# Binder Workshop: An Antibody Fv on Monooxygenase YcnE

## The surface being covered

The binder sits on a patch of the target built from helix faces and neighbouring loops, with a distinctly acidic streak. The target is Monooxygenase YcnE from Bacillaceae, and the binder is an antibody Fv with a heavy chain (HC) and a light chain (LC).

Target sequence: MLVLHAFFKVDPNQREEYLGHARQVMEGSKAEEGCNSYHLYEDTLVPNAFVMVEEWKDAAALEYHFGTAHYKAFKEATVGMVVEPPQLVKYEVARKI

Starting design: VH: EVQLQESGPSLVKPSQTLSLTCSVTGDSKKNFQLSWIRKFPGNKLEYMGYISLSGRTFYHPSLKSRISITRDTSKNQHYLQLSSVTTEDTATYYCANTSNGYWGEGTLVTVSA VL: DIVLTQSPATLSVTPGDSVSLSCRASQSIEKYLHWYQQKSHESPRLLIKYATQLQSGIPSRFSGSGSGTDFTLSINSVETEDFGMYFCQQRLSKPLTFGGGTKLEIK

The two are predicted to dock like this:
């Protein structure tokens, strides 16, 4: 099981457009068989600081996700909406307790 | 790379509608939020508005009653219409993706009787 | 609308001089400011994003500093290709606005 955190610092002028694209990728990702969960959260103390919290069945599921049209569309659309490159942190889960 | 090119008439009469086309070329997978900016005589720049990748528009409040920004994704073209023009609308008009720094060459439009 | 005031309006220098261009915002825009260069008969060129981030392909003699209301574009050792207009643009709130520009010209 893999957990992925993708951190985004979004340009305030692009917030509404970013959220629209984020909603679309979440809808597409949640429909994938290998997706256990896929949610966007915002830091309540830092406006426009977002994290996509993702849980994937295995590495094959995540690799499939990166090849999807909805992921590629999100990546392409949002590259100009962030103040700096997104930070991705991936965890291989040894055990869920 | 993305390339942007404005086209349209260089002379428009007062009270008519100014219509410009922005042609987008190049193989880009980046954000295509397309903005229209104009530069007045005397070097003042004005951000007129944009159309987003999803088709949402924003218009400068002072232009909102006269401006329309649209697109045809099948032709990779974006359009600016500015109605009821006056001599004060004389400017160089640019299409741009200002987030990524892509700008067209600009086209001078003169509004004159 | 957020007003950006650039000073000086014109700056006359000799190549090799180091210069600073000022942009002052009518209210805090945090770090949401871009700097552009526009030479005669050319499109604007993005130099600095978000007050301090040097755009790819821009020479390292260019730098940006500041936050809140006071911003500076610095050029260390001006070269002949640097002469032209410089504009700041705020990106915190709509409508996005530009400064009036600074003309950098040869002395």
């Amino acid at each position: 099981m893999l957990v992925l955190h993708a951190f985004f610092k979004v340009d305030p002028n692009q917030r509404e457009e970013y959220l629209g694209h984020a909603r679309q990728v979440m809808e597409g990702s949640k429909a994938e068989e290998g997706c256990n969960s896929y949610h966007l959260y915002e830091d309540t103390l830092v406006p426009n600081a977002f994290v996509m919290v993702e849980e994937w069945k295995d590495a094959a599921a995540l690799e499939y996700h990166f090849g999807t049209a909805h992921y590629k569309a999100f990546k392409e659309a949002t590259v100009g909406m962030v103040v700096e490159p997104p930070q991705l942190v991936k965890y291989e889960v040894a055990r869920k307790i | 790379e993305v390339q942007l090119q404005e086209s349209g008439p260089s002379l428009v009469k007062p009270s008519q509608t100014l219509s410009l086309t922005c042609s987008v070329t190049g193989d880009s997978k980046k954000n295509f939020q397309l903005s229209w900016i104009r530069k007045f005589p005397g070097n003042k720049l004005e951000y007129m508005g944009y159309i987003s990748l999803s088709g949402r528009t924003f218009y400068h409040p002072s232009l909102k009653s006269r401006i329309s920004i649209t697109r045809d994704t099948s032709k990779n073209q974006h359009y600016l219409q500015l109605s009821s023009v006056t001599t004060e609308d004389t400017a160089t008009y640019y299409c741009a993706n200002t987030s990524n720094g892509y700008w067209g060459e600009g086209t001078l439009v003169t509004v004159s009787a | 609308d957020i007003v950006l005031t650039q000073s000086p309006a014109t700056l006359s220098v000799t190549p090799g001089d180091s210069v600073s261009l000022s942009c002052r915002a009518s209210q805090s825009i945090e770090k949401y400011l871009h700097w552009y260069q526009q030479k005669s008969h050319e499109s604007p060129r993005l130099l600095i994003k978000y007050a301090t981030q040097l755009q790819s392909g821009i020479p390292s003699r260019f730098s940006g500093s500041g936050s809140g209301t006071d911003f500076t574009l610095s050029i260390n050792s001006v070269e002949t290709e640097d002469f032209g207009m410089y504009f700041c643009q705020q990106r915190l709130s709509k409508p996005l606005t530009f400064g009036g520009g600074t003309k950098l010209e040869i002395k």

Numbering runs sequentially along each chain. Residues marked HC or LC belong to the binder; all others belong to the target.

HC lies over the helical part. Its Ser52 and Ser54 hydrogen-bond to Glu17, Arg56 forms a salt bridge with Glu16, Gln33 and Ser99 hydrogen-bond to Gln14, and Asn31 packs against Ala77. LC covers the neighbouring edge. Its Tyr50 and Arg91 engage Asp11, Tyr32 and Leu92 rest on Pro12, Lys94 and Leu96 lie against Asn13, and Gln53 hydrogen-bonds to the backbone of Val83.

Structures and outcomes here are all computed; nothing has been tested at the bench. Each round changes the current lead, which is the starting design at first.

## Round 1: HC Ser54→Thr with LC Lys94→Arg

Q: Is this pair predicted to hold the target more firmly than the current lead does? HC Ser54, in CDR-H2, hydrogen-bonds to Glu17 through both backbone and side chain. LC Lys94, in CDR-L3, packs on Asn13.

A: No, far less firmly, by prediction. The lead stays. The model cannot place either new side chain reliably. Thr keeps a hydroxyl and Arg keeps the positive charge, so simple chemistry doesn't explain the size of the drop.

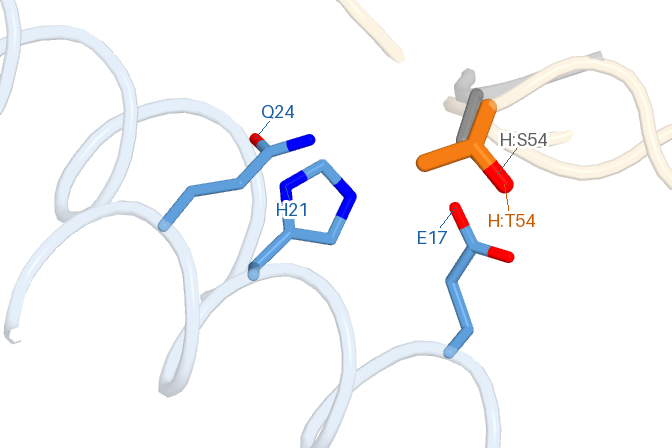
HC Ser54→Thr laid onto the earlier design's pose, near Glu17, His21 and Gln24 (old side chain gray, new one orange, target residues blue). These views use one predicted model apiece and draw its polar contacts as dashes; only those that persist from model to model count as bonds in the text.

## Round 2: HC Ser52→Gly with LC Tyr50→Thr

Q: The budget covers only variants predicted to improve binding. Does this pair qualify? HC Ser52, in CDR-H2, hydrogen-bonds to Glu17 and packs on it. LC Tyr50, in CDR-L2, hydrogen-bonds to Asp11 and packs on Asp11 and Val83.

A: It doesn't; predicted binding drops sharply, and the lead is kept. The new contacts can't be read with confidence. Thr keeps a hydroxyl but loses the aromatic ring, which probably costs packing.

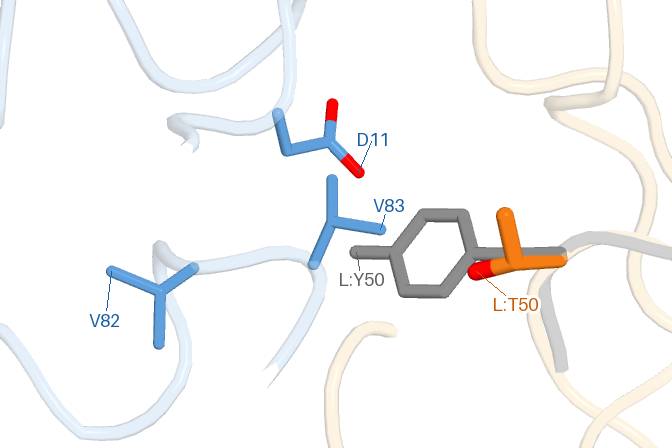
LC Tyr50→Thr laid onto the earlier design's pose, near Asp11, Val82 and Val83.

## Round 3: HC Ser52→Gly with HC Ser54→Asn

Q: Would this pair likely compromise the binder's hold? Both serines are in CDR-H2, and both hydrogen-bond to Glu17.

A: Yes, the hold is predicted to weaken, so the lead stands. The modelled interface is too uncertain to list new contacts. Gly has no side chain with which to bond Glu17, a likely part of the loss.

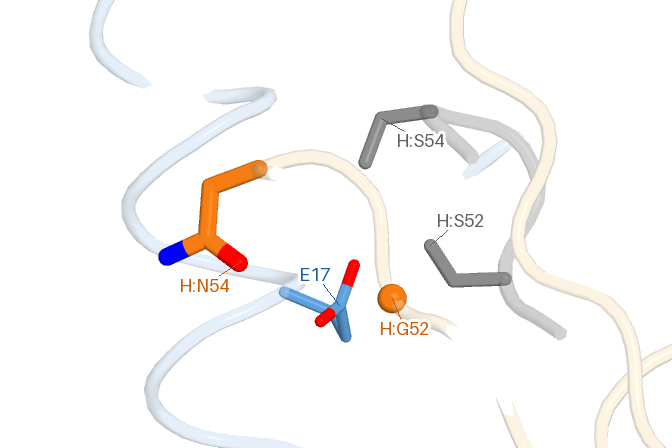
HC Ser52→Gly and HC Ser54→Asn beside Glu17.

## Round 4: HC Arg56→Gly with LC Tyr50→Leu

Q: Where does this variant land relative to the current lead? HC Arg56, in CDR-H2, packs on Glu16 and forms a salt bridge with it. LC Tyr50 hydrogen-bonds to Asp11 and packs on Asp11 and Val83.

A: Far below it, according to the model, and the lead is unchanged. No trustworthy contacts emerge for either new residue. Together the mutations remove a positive charge facing Glu16 and a hydroxyl facing Asp11, which probably hurts on an acidic surface.

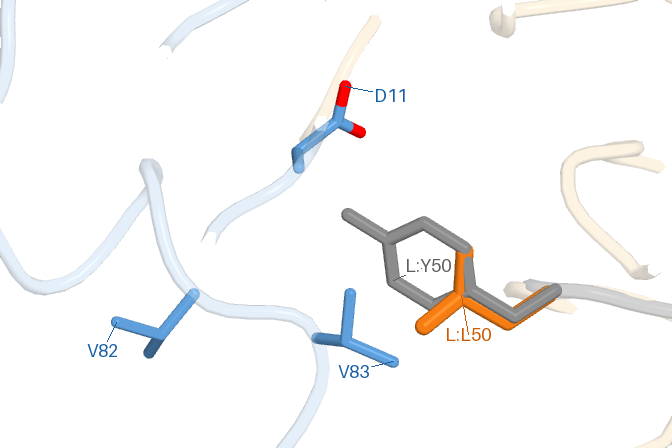
LC Tyr50→Leu laid onto the earlier design's pose, near Asp11, Val82 and Val83.

## Round 5: HC Arg56→Asn with LC Tyr32→Phe

Q: How does this pair affect the binder's recognition of the target? HC Arg56 holds its salt bridge with Glu16. LC Tyr32, in CDR-L1, packs on Pro12.

A: Recognition is predicted to suffer badly, and the lead remains. The new side chains have no dependable placement. Phe keeps the ring while Asn gives up the charge, so losing the salt bridge is the easier explanation, though the two mutations are not separated.

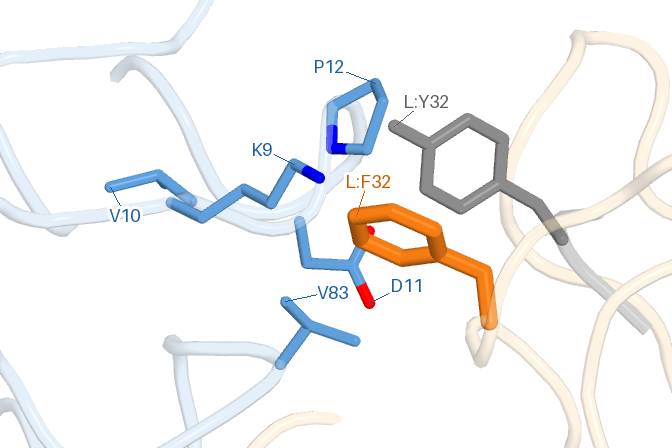
LC Tyr32→Phe near Lys9, Val10, Asp11, Pro12 and Val83.

## Round 6: LC Gln55→Glu with LC Leu92→Ala

Q: Is the target expected to be held more firmly with this pair than with the current lead? LC Gln55, in CDR-L2, has no steady target contact. LC Leu92, in CDR-L3, packs on Pro12.

A: No, much less firmly in the prediction; the lead stays. Neither replacement is positioned convincingly. Ala is smaller than Leu and probably covers Pro12 less well.

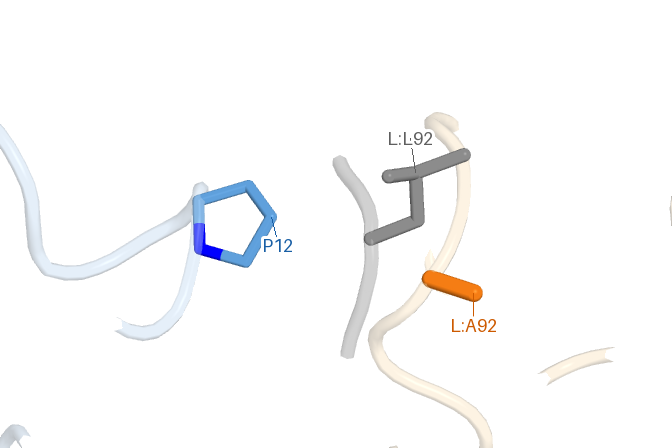
LC Leu92→Ala beside Pro12.

## Round 7: HC Phe32→Tyr with HC Asn100→Leu

Q: If only predicted improvements are funded, does this pair qualify? HC Phe32, in CDR-H1, has no steady target contact. HC Asn100, in CDR-H3, only grazes Gly80.

A: It qualifies; binding is predicted to go up, and this variant becomes the current lead. Leu100 now packs on Val79 and Gly80, while Tyr32 still makes no steady contact. HC Ser99 gains a side-chain hydrogen bond to the backbone of Gly80, and LC Lys94 gains one to the backbone of Asn13. In exchange, HC Asn31 leaves Ala77 and HC Ser54 loses its bonds to Glu17. Greasy Leu probably suits Val79 better than polar Asn, but Tyr32's share is unknown.

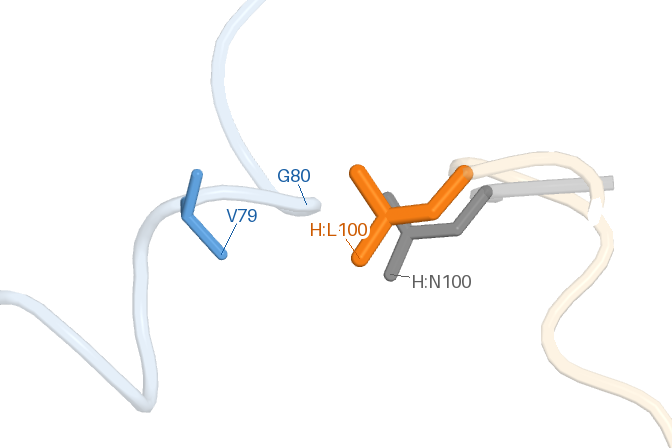
HC Asn100→Leu near Val79 and Gly80.

## Round 8: HC Gln33→Arg with HC Ser54→Phe

Q: Would this pair likely compromise the hold? HC Gln33, in CDR-H1, hydrogen-bonds to Gln14. HC Ser54 has no steady contact in this lead.

A: Yes, severely, the model suggests, and the lead is kept. Its contacts can't be resolved. Arg is larger than Gln and charged, so it may fit poorly opposite neutral Gln14.

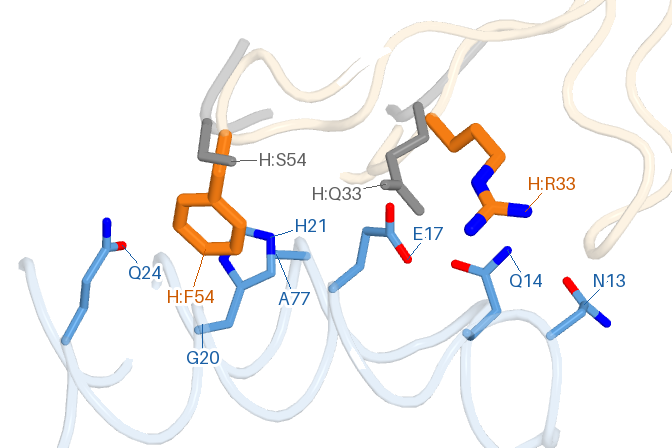
HC Gln33→Arg and HC Ser54→Phe laid onto the earlier design's pose, near Asn13, Gln14, Glu17, Gly20, His21, Gln24 and Ala77.

## Round 9: HC Ser54→Phe with LC Leu96→Ile

Q: Where does this one land relative to the current lead? HC Ser54 is without a steady contact, and LC Leu96, in CDR-L3, packs on Asn13.

A: Below it, by prediction, so the lead holds. Phe54 packs on Glu17, Gly20, His21 and Gln24, and Ile96 still packs on Asn13. However, HC Leu53 leaves Ala77, and LC Arg91 and Lys94 each lose a hydrogen bond to Asn13. Those losses may outweigh the new aromatic packing.

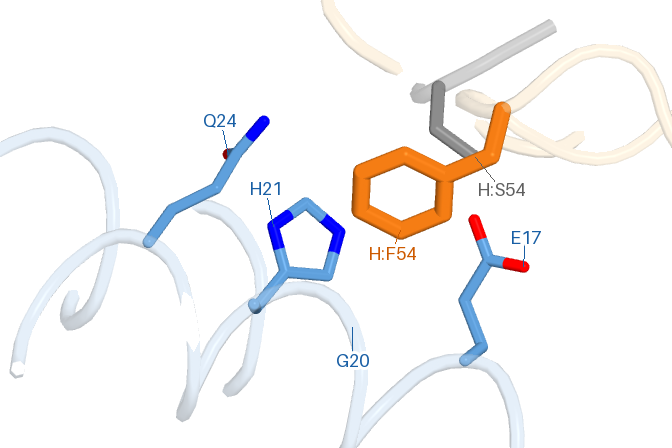
HC Ser54→Phe near Glu17, Gly20, His21 and Gln24.

## Round 10: HC Ser54→Phe with HC Thr57→Lys

Q: What does this pair do to recognition? Neither residue, both in CDR-H2, has a steady target contact in the lead.

A: Recognition is predicted to suffer greatly; the lead stays. Phe54 packs on Gly20, His21 and Gln24, but Lys57 touches nothing steadily and HC Leu53 loses Ala77. LC Lys31 also ends up close to the target's Lys9, where like charges would repel, a possible contributor.

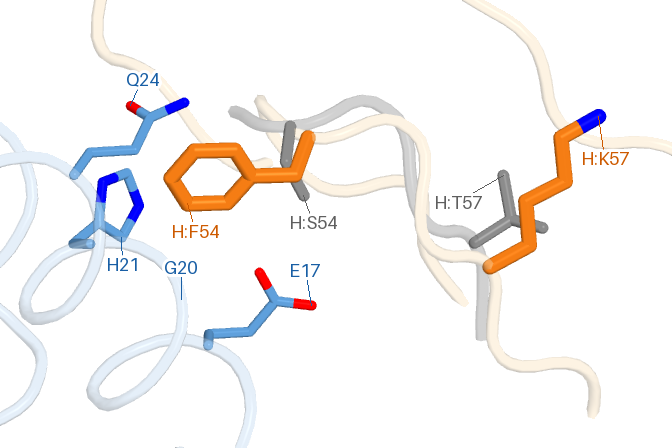
HC Ser54→Phe, with HC Thr57→Lys, near Glu17, Gly20, His21 and Gln24.

## Round 11: HC Ser54→Phe with LC Ser93→Asp

Q: Is this pair predicted to grip the target more firmly than the current lead? HC Ser54 and LC Ser93, the latter in CDR-L3, both lack steady target contacts.

A: No, just about as firmly, by prediction, and the lead is not replaced. Phe54 again packs on Gly20, His21 and Gln24, while Asp93 makes no steady contact. The contacts alone don't explain why the added packing brings no gain.

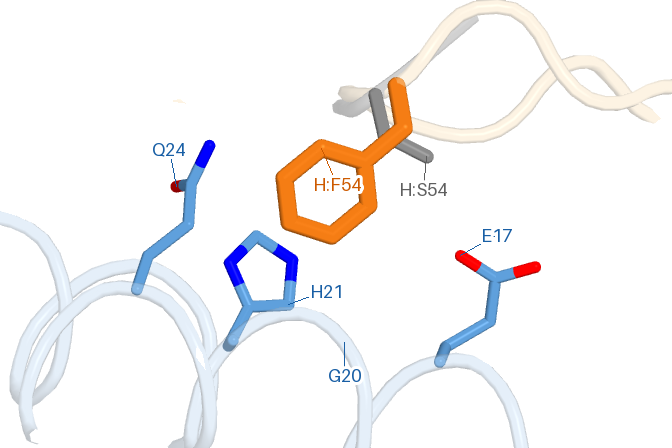
HC Ser54→Phe near Glu17, Gly20, His21 and Gln24.

## Round 12: LC Tyr32→Gly with LC Leu92→Val

Q: With money only for predicted improvements, is this pair worth funding? Both original residues pack on Pro12.

A: It isn't; predicted binding falls steeply, and the lead remains. The model offers no reliable view of the new contacts. Both replacements are smaller, so Pro12 is probably left less well covered.

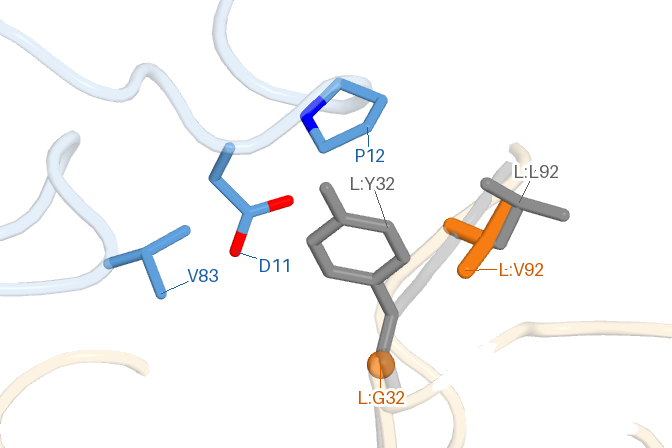
LC Tyr32→Gly and LC Leu92→Val laid onto the earlier design's pose, near Asp11, Pro12 and Val83.

## Round 13: HC Ser52→Gln with HC Ser99→Val

Q: Is this pair likely to compromise the hold? HC Ser52 packs on Glu17. HC Ser99, in CDR-H3, packs on Gly80 and hydrogen-bonds to its backbone.

A: Yes, it probably weakens it, and the lead stands. Gln52 still packs on Glu17 and adds a hydrogen bond to Gln14, and HC Ser54 regains one to Glu17. Val99 packs on Gly80 but has no polar group to replace the lost bond, which may matter. HC Leu100, LC Lys94 and LC Leu96 also lose contacts.

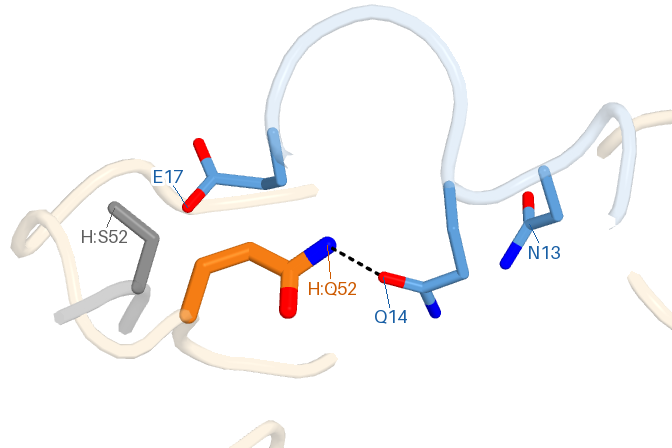
HC Ser52→Gln near Asn13, Gln14 and Glu17.

## Round 14: HC Tyr32→Phe with HC Tyr50→Leu

Q: Where does this variant land against the current lead? HC Tyr32 has no steady contact, and HC Tyr50, in CDR-H2, only brushes Glu17.

A: Below it, the model predicts; the lead is retained. Neither Phe32 nor Leu50 makes a steady contact. HC Ser54 gains a hydrogen bond to Glu17, but HC Ser99 loses its bond to the Gly80 backbone. Leu also lacks the hydroxyl that Tyr could offer acidic Glu17, a possible factor.

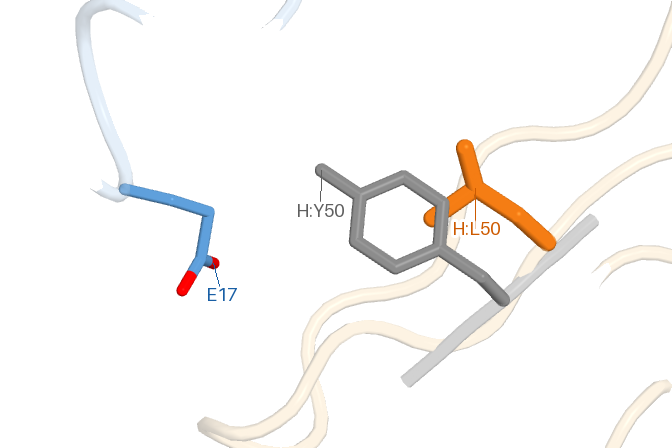
HC Tyr50→Leu near Glu17.

## Round 15: HC Leu53→Ser with HC Ser54→Phe

Q: How does this pair affect recognition? HC Leu53, in CDR-H2, packs on His21 and Ala77, while its neighbour Ser54 has no steady contact.

A: Recognition is predicted to improve, and this variant becomes the current lead. Ser53 hydrogen-bonds to Glu17 through backbone and side chain, and Phe54 packs on Glu17, Gly20 and His21. LC Lys94 gains a hydrogen bond to the Asn13 side chain, while LC Arg91 loses its backbone bond to Asn13. A small polar residue beside an aromatic one probably serves Glu17 and His21 together.

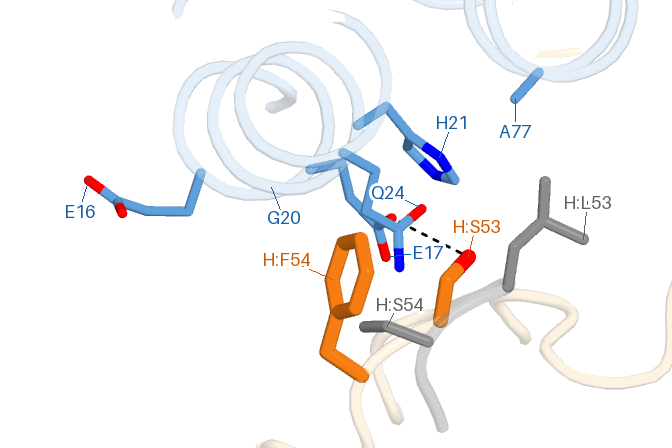
HC Leu53→Ser and HC Ser54→Phe near Glu16, Glu17, Gly20, His21, Gln24 and Ala77.

## Round 16: HC Phe54→Lys with LC Arg91→Thr

Q: Is this pair expected to hold the target more firmly than the current lead? HC Phe54 packs on Glu17, Gly20 and His21. LC Arg91, in CDR-L3, forms a salt bridge with Asp11.

A: No, far less firmly, by prediction, and the lead stays. The new contacts are not reliably modelled. Thr carries no charge to pair with Asp11, and Lys lacks Phe's ring; either could contribute.

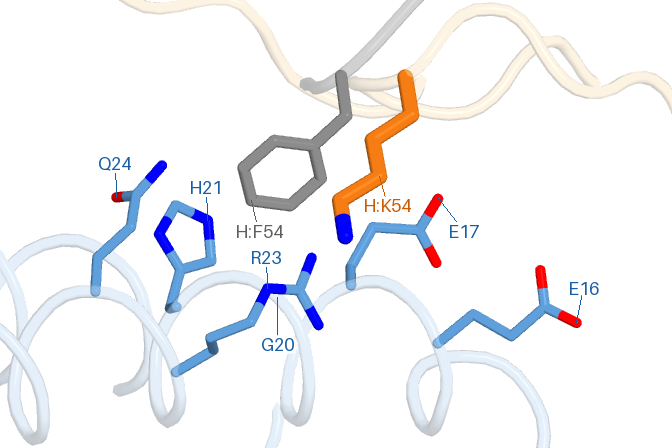
HC Phe54→Lys near Glu16, Glu17, Gly20, His21, Arg23 and Gln24.

## The overall best

The Round 15 variant finishes as the best design. It carries HC Phe32→Tyr, Leu53→Ser, Ser54→Phe and Asn100→Leu, and is predicted to bind far better than the start, with moderate confidence in its modelled interface.

Final design: VH: EVQLQESGPSLVKPSQTLSLTCSVTGDSKKNYQLSWIRKFPGNKLEYMGYISSFGRTFYHPSLKSRISITRDTSKNQHYLQLSSVTTEDTATYYCANTSLGYWGEGTLVTVSA VL: DIVLTQSPATLSVTPGDSVSLSCRASQSIEKYLHWYQQKSHESPRLLIKYATQLQSGIPSRFSGSGSGTDFTLSINSVETEDFGMYFCQQRLSKPLTFGGGTKLEIK

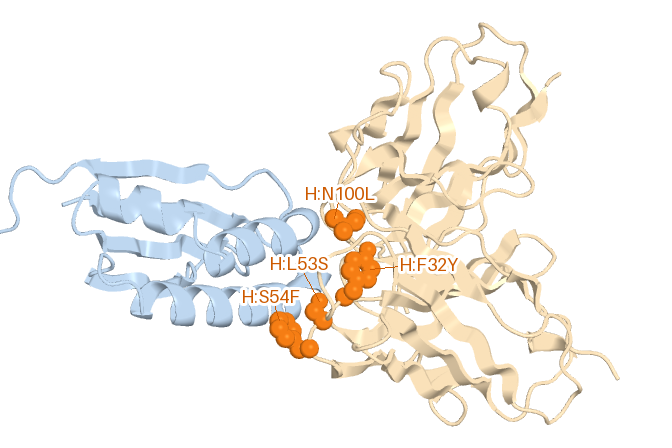
The whole final complex, target pale blue and binder pale orange, with the side chains that differ from the start shown as orange spheres.

## What this target wants from a binder

The predictions favor small polar side chains around Glu17. At HC 52, Ser outranks Gly and Gln in every pairing tried, and at HC 53, Ser does well beside Phe54. Position 54 depends on its surroundings: Phe packs well near His21, but is part of a predicted gain only in the pairing with Ser53, while Thr, Asn and Lys all arrive in weaker variants.

Along the acidic edge, they favor keeping LC Tyr50, with both its ring and its hydroxyl, and LC Arg91, with its positive charge, opposite Asp11. HC Arg56 also looks worth keeping: Gly and Asn both come with large predicted losses, although its salt bridge is not among the final design's main contacts. Near Pro12, LC Tyr32 and a full-sized Leu92 are the safer choices. At HC 100, Leu is favored over Asn, with Tyr32's contribution unresolved.

What to avoid, then, is trimming these contact residues, removing positive charges that face Asp11 or Glu16, or assuming that one new patch of packing guarantees a gain. All of these mutations were tried in pairs, so each lesson about a single position remains tentative.